# Substitutions in a minibinder against a Pandoraea permease

The target is a permease from Pandoraea, or possibly one domain of it.

Target sequence: MPLSPPDFIGILGAAFVVLAYFLNQTDRLSSGDWRFPAINLSGSALITVSLVYNPNPASLLIEIFWGAISLYGLQKTLRRASA

Starting binder: PSEGDLLFAEAMRLMRQNPQLEGAGEVLELKVEQFKSFIRYLKAEAAAAEEEGDEAEVEEDEEAVVALTEAAVDFFKVLIEVIKKQNAEAAAQ

Here is the predicted structure of the unmutated complex.
Amino acid sequence: MPLSPPDFIGILGAAFVVLAYFLNQTDRLSSGDWRFPAINLSGSALITVSLVYNPNPASLLIEIFWGAISLYGLQKTLRRASA
Amino acid sequence: PSEGDLLFAEAMRLMRQNPQLEGAGEVLELKVEQFKSFIRYLKAEAAAAEEEGDEAEVEEDEEAVVALTEAAVDFFKVLIEVIKKQNAEAAAQ
Repeated sequence: MPLSPPDFIGILGAAFVVLAYFLNQTDRLSSGDWRFPAINLSGSALITVSLVYNPNPASLLIEIFWGAISLYGLQKTLRRASA
Repeated sequence: PSEGDLLFAEAMRLMRQNPQLEGAGEVLELKVEQFKSFIRYLKAEAAAAEEEGDEAEVEEDEEAVVALTEAAVDFFKVLIEVIKKQNAEAAAQ
């Protein structure tokens, strides 16, 4: 079965989540670096776009909640970076 | 184990019963690990602020840890109910 454009978007979003996790676990990207929540938020946004075409209530709830956490993390890390 | 750890394990158990949720479960595992890393960051910032005598920052970071942890517990409770509904709908087909 061929992959549609929304499927590629969702895969890309998941790849962002994996990338942020990998960089954080190998100590290359600190949780206090604004790039960490930014990558996670971008991943959540991409997955959410994909879910518009193939809705999954559990997946959507996960992305909404963790997207909100990523937004908070982004605001906090950016505030600290300018201090 | 914390209440959040128990609820996360229950959510994962329920998601593994539904093949349509297998990908969502894998994403959730990574997000929980990232959440734990962010909580560790907030605790480290509170410790640094305490050494500098910045009591307002200490309180802000400590309150954030408590609030985020409580929100995660509530989120897992809601998520478990959503998964149960999805699993029931899948079984009825």

All structures and changes in binding described here are computational predictions, and none has been checked by experiment.

## 1. Y41E

In the starting design, our first reference, binder Y41 on helix 2 rests against target loop residues S31 and G32. With glutamate there, the mutant is predicted to bind worse. E41 reaches the same residues, so contacts alone do not explain the loss, though a broad ring may cover this loop better.

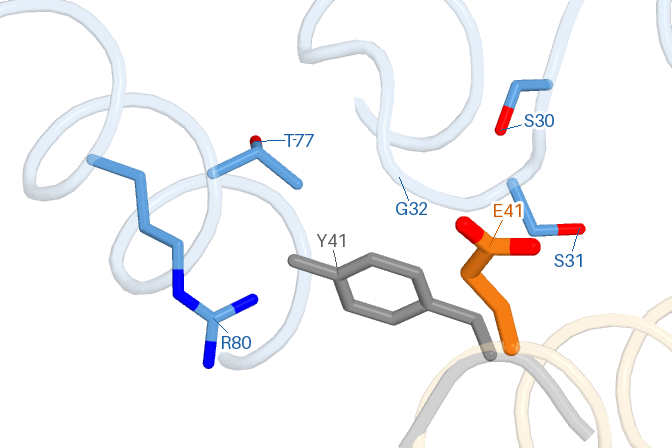
Y41E near target S31 and G32, with the old side chain gray, the new one orange and target residues blue. Here and below, any dashes link polar atoms that lie close in one sampled model; only those that persist from model to model count as bonds in the text.

## 2. K31Q

Binder K31, on helix 2, touches target V17, I62 and W66, hydrogen-bonds to S44 and forms a salt bridge with E63. The glutamine mutant is expected to be a stronger binder and becomes the reference. Q31 keeps only W66 and a hydrogen bond to E63. This partly greasy site may accept a neutral polar group more readily than a charge.

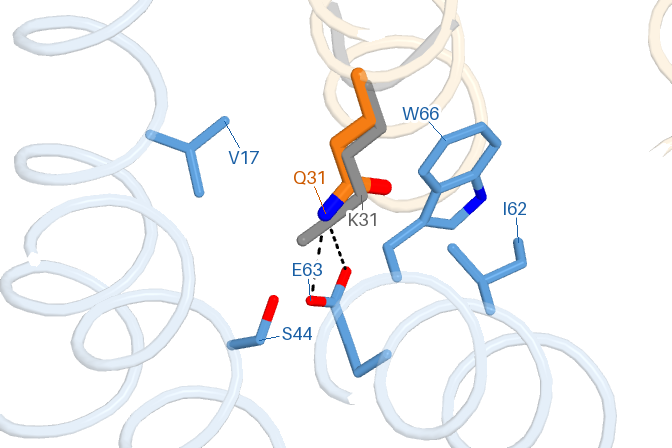
K31Q among target V17, S44, I62, E63 and W66.

## 3. L42Y

Binder L42, further along helix 2, lies against target K76. Substituting tyrosine is predicted to be strongly deleterious. No reliable model of the complex emerges, so crowding by the larger ring is only a guess.

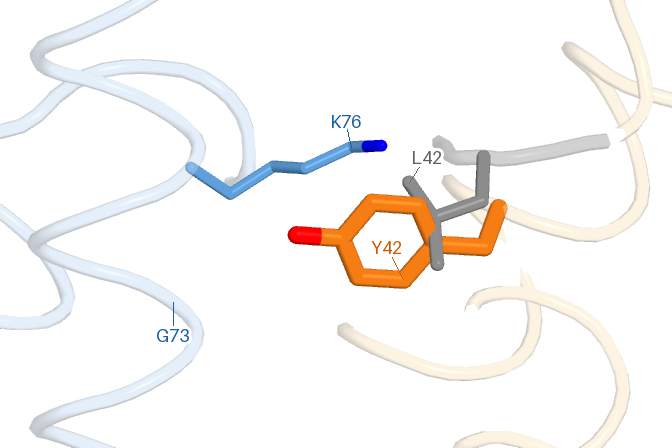
L42Y beside target G73 and K76.

## 4. Q31H and Q34L

Binder Q31 contacts target E63 and W66, while Q34, a turn away, touches Y21 and F36 and hydrogen-bonds to N40. The double mutant comes out ahead in the prediction, and both substitutions carry forward. H31 keeps the E63 hydrogen bond and W66 contact and adds V17. L34 gives up the N40 bond and sits against A20, Y21 and F36. Better nonpolar packing is plausible, but this mutant cannot apportion the credit.

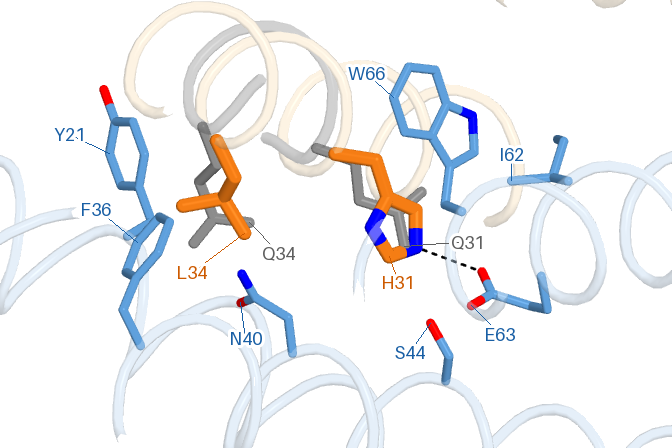
Q31H and Q34L near target Y21, F36, N40, E63 and W66.

## 5. H31W and Q86G

Binder H31 meets target V17, E63 and W66. On helix 3, binder Q86 touches P57 and hydrogen-bonds to N56 and the A58 backbone. Together, these substitutions are predicted to make binding far worse, and the binder's placement becomes uncertain. Tryptophan may be too bulky, or glycine may sacrifice useful bonds and loosen the helix; either could be responsible.

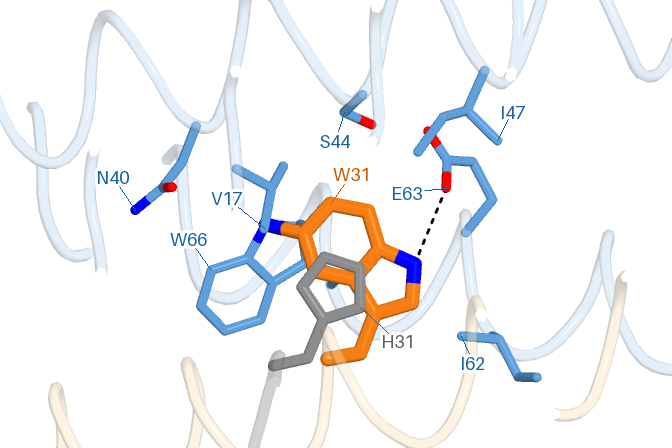
H31W surrounded by target V17, N40, E63 and W66.

## 6. L30Y

On helix 2, binder L30 nestles against target V17, V18 and Y21. The tyrosine mutant is expected to be a much weaker binder. Its complex cannot be modelled dependably, but this hydrophobic patch may lack room for a long ring with a polar tip.

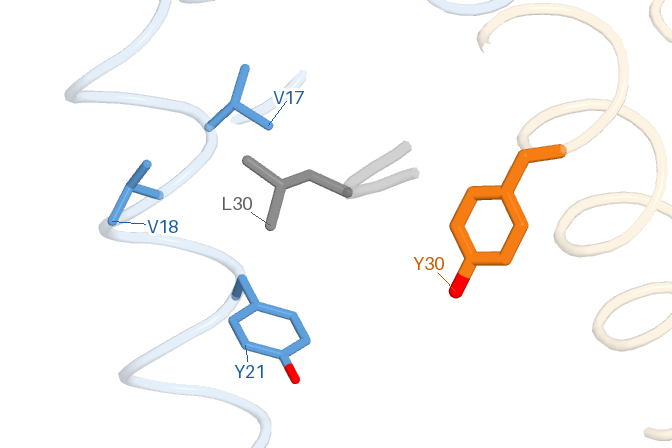
L30Y overlaid on the reference complex beside target V17, V18 and Y21.

## 7. L34A

Binder L34 contacts target A20, Y21 and F36. Trimming it to alanine leaves the mutant far behind in the prediction. A34 only grazes F36 and N40, and binder L30 loses its contact with Y21. The methyl group probably leaves this space underfilled.

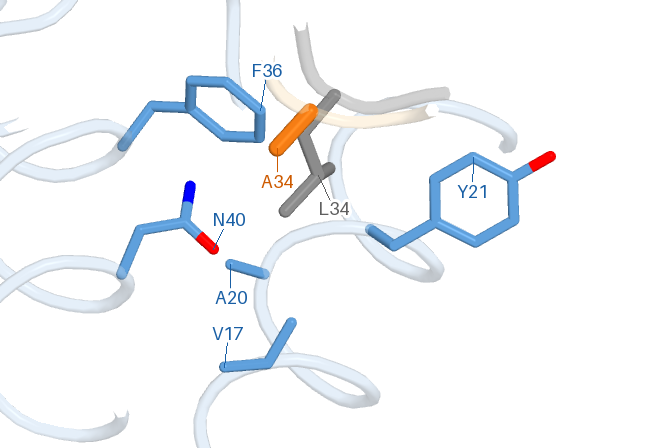
L34A near target A20, Y21, F36 and N40.

## 8. E57S

In the reference, binder E57 on helix 3 forms a salt bridge with target R80. Serine here is predicted to be neutral, and the reference stays. S57 makes no lasting target contact, but binder E45 now pairs with K76 and touches R80. Neighboring acidic residues may compensate for one another.

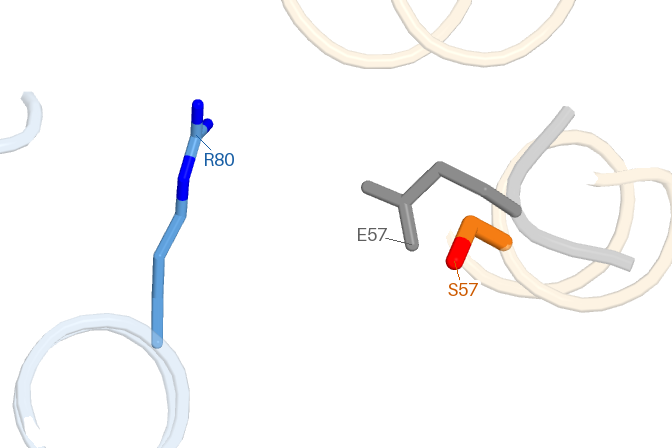
E57S beside target R80.

## 9. L34F

Binder L34, still against target A20, Y21 and F36, now becomes phenylalanine. This mutant is predicted to bind better and takes over as the reference. F34 keeps F36 and trades the other partners for P37, N40 and S70, while binder H31 gains a hydrogen bond to N40. The ring seems to fill space that leucine does not reach, consistent with the poor showing of alanine.

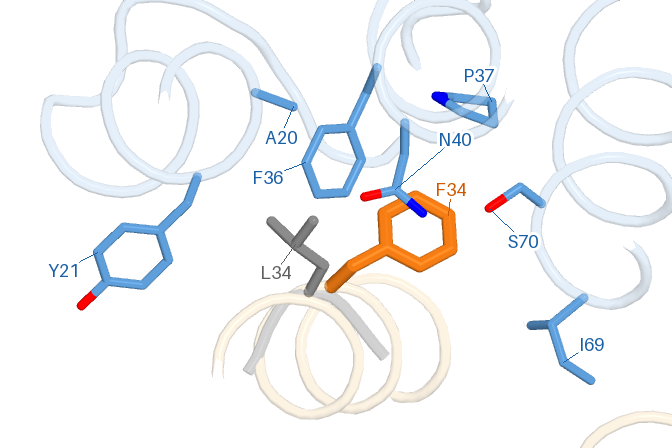
L34F among target Y21, F36, P37, N40 and S70.

## 10. Y41D

Binder Y41 covers target S31 and G32. With aspartate in its place, the design is expected to be a far weaker binder. D41 hydrogen-bonds to S31 but loses G32, and a backbone hydrogen bond between binder S37 and target S31 disappears. As with glutamate, an acidic group seems a poor replacement for the ring, even when it makes a new bond.

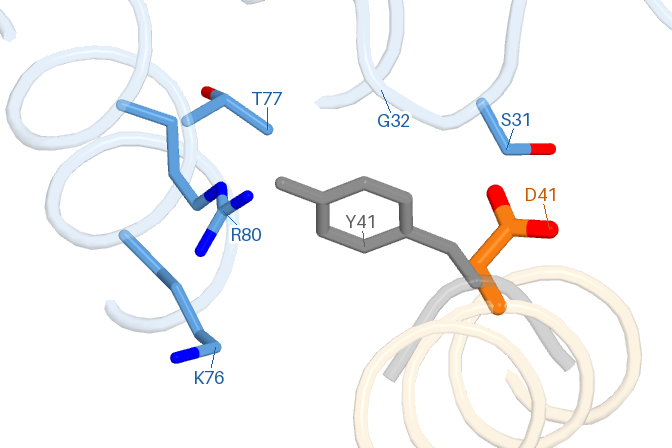
Y41D near target S31 and G32.

## 11. L42A

Alanine replaces binder L42, which leans on target K76. The prediction puts this mutant well behind. A42 has no persistent target contact, and binder E60 loses its salt bridge with K76. Leucine may hold the lysine in position for its acidic partners. Since tyrosine also fares badly, the site appears to need a medium-sized side chain.

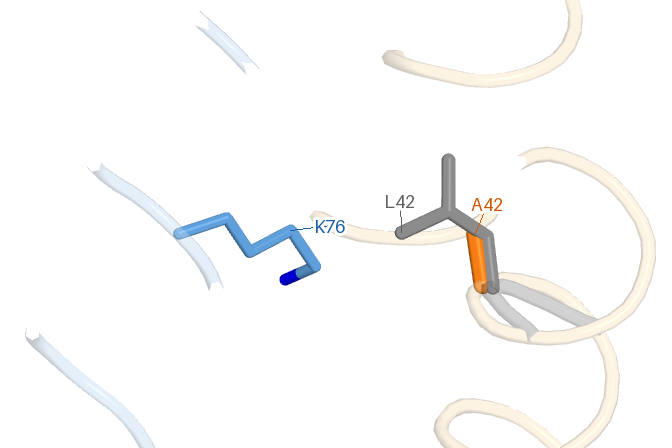
L42A beside target K76.

## 12. H31Q

Binder H31 touches target V17, E63 and W66 and hydrogen-bonds to N40 and E63. Returning to glutamine is predicted to be deleterious. Q31 keeps those bonds and adds one to S44, but loses the packing against V17 and E63. With F34 present, histidine is therefore favored on its own, probably because its ring combines hydrogen bonding with a snug fit.

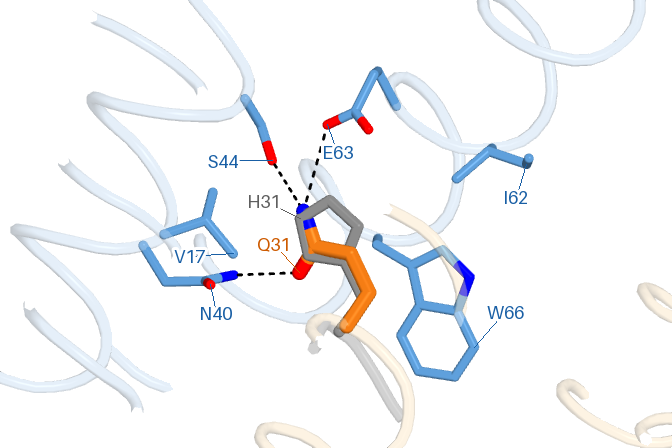
H31Q among target V17, N40, S44, E63 and W66.

## 13. V27T and D61S

Binder V27 on helix 2 contacts target I47, and binder D61 on helix 3 forms a salt bridge with K76. This double mutant is predicted to bind worse. T27 only brushes I47 and E63, and S61 scarcely reaches K76. The cost could come from weaker hydrophobic contact, the lost charge pair or both.

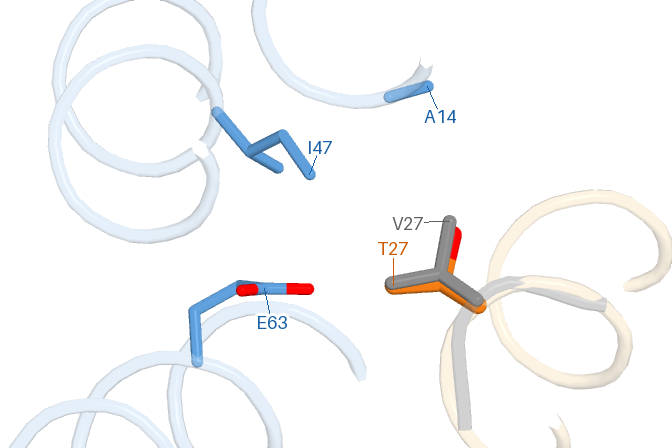
V27T near target A14, I47 and E63.

## 14. F35R

Binder F35 on helix 2 sits against target W66. Arginine here is predicted to be highly deleterious. R35 still touches W66, but binder F38 loses Y72 and binder E57 loses its salt bridge with K76, while new contacts form elsewhere. A charge in this nonpolar region may unsettle the surrounding interface.

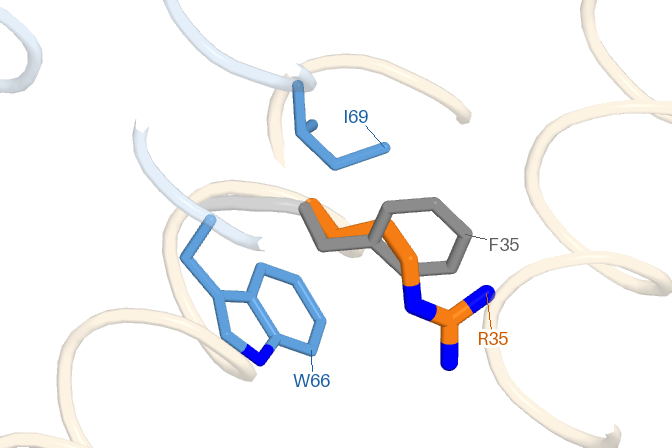
F35R beside target W66 and I69.

## 15. F38T

Binder F38 on helix 2 spans target Y72, G73 and K76. The threonine mutant is expected to be a weaker binder. T38 holds no stable contact with the target, and binder S37 loses its backbone hydrogen bond to S31. Glycine has no side chain, so G73 likely leaves a hollow that a ring fills and threonine cannot.

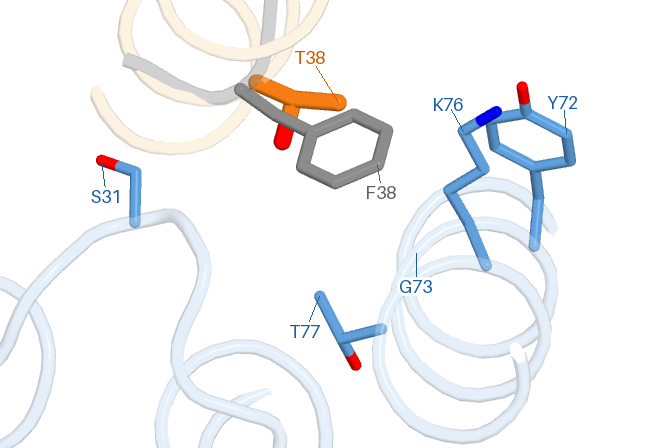
F38T near target Y72, G73 and K76.

## 16. F38Q and Y41H

Binder F38 contacts target Y72, G73 and K76, and binder Y41 contacts S31 and G32. Replacing both puts the mutant far behind in the prediction. Q38 shifts to F36, while H41 keeps its loop contacts. Hydrogen bonds from binder H31 to N40 and binder S37 to S31 are lost. The result fits a preference for large aromatics at both positions, though their separate effects are unresolved.

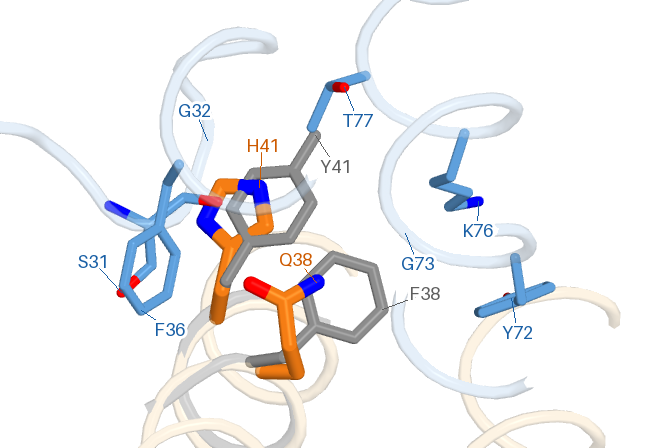
F38Q and Y41H near target S31, G32, F36, Y72, G73 and K76.

## What this target wants from a binder

The best design is mutant 9, which differs from the start by K31H and Q34F and is predicted to bind far better.

Final binder: PSEGDLLFAEAMRLMRQNPQLEGAGEVLELHVEFFKSFIRYLKAEAAAAEEEGDEAEVEEDEEAVVALTEAAVDFFKVLIEVIKKQNAEAAAQ

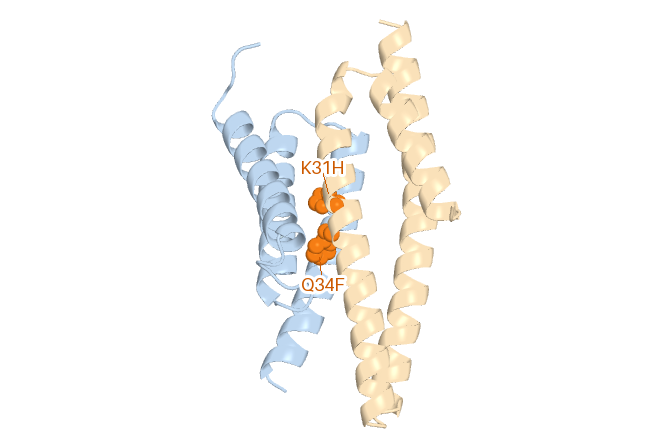
The final complex, with the target pale blue, the binder pale orange and side chains that differ from the start as orange spheres.

The predictions favor a largely hydrophobic face on binder helix 2. Position 31 does best with histidine, which hydrogen-bonds to target N40 and E63 while touching V17 and W66. Position 34 prefers phenylalanine, against target F36 and P37. Aromatics are also favored at 35 beside target W66, at 38 over G73 and at 41 against the S31 and G32 loop. Leucine suits positions 30 and 42.

On binder helix 3, F75 and L79 cover target L61 and I62, though neither is varied here. Binder E45, E57, E60 and D61 pair with the basic patch of target K76, R79 and R80, where E57 appears dispensable.

The predictions argue against charges at binder positions 31, 35 and 41, small side chains at 34, 38 and 42, and tyrosine at 30 or 42. At these sites, they generally favor a well-fitting side chain over an extra hydrogen bond or salt bridge.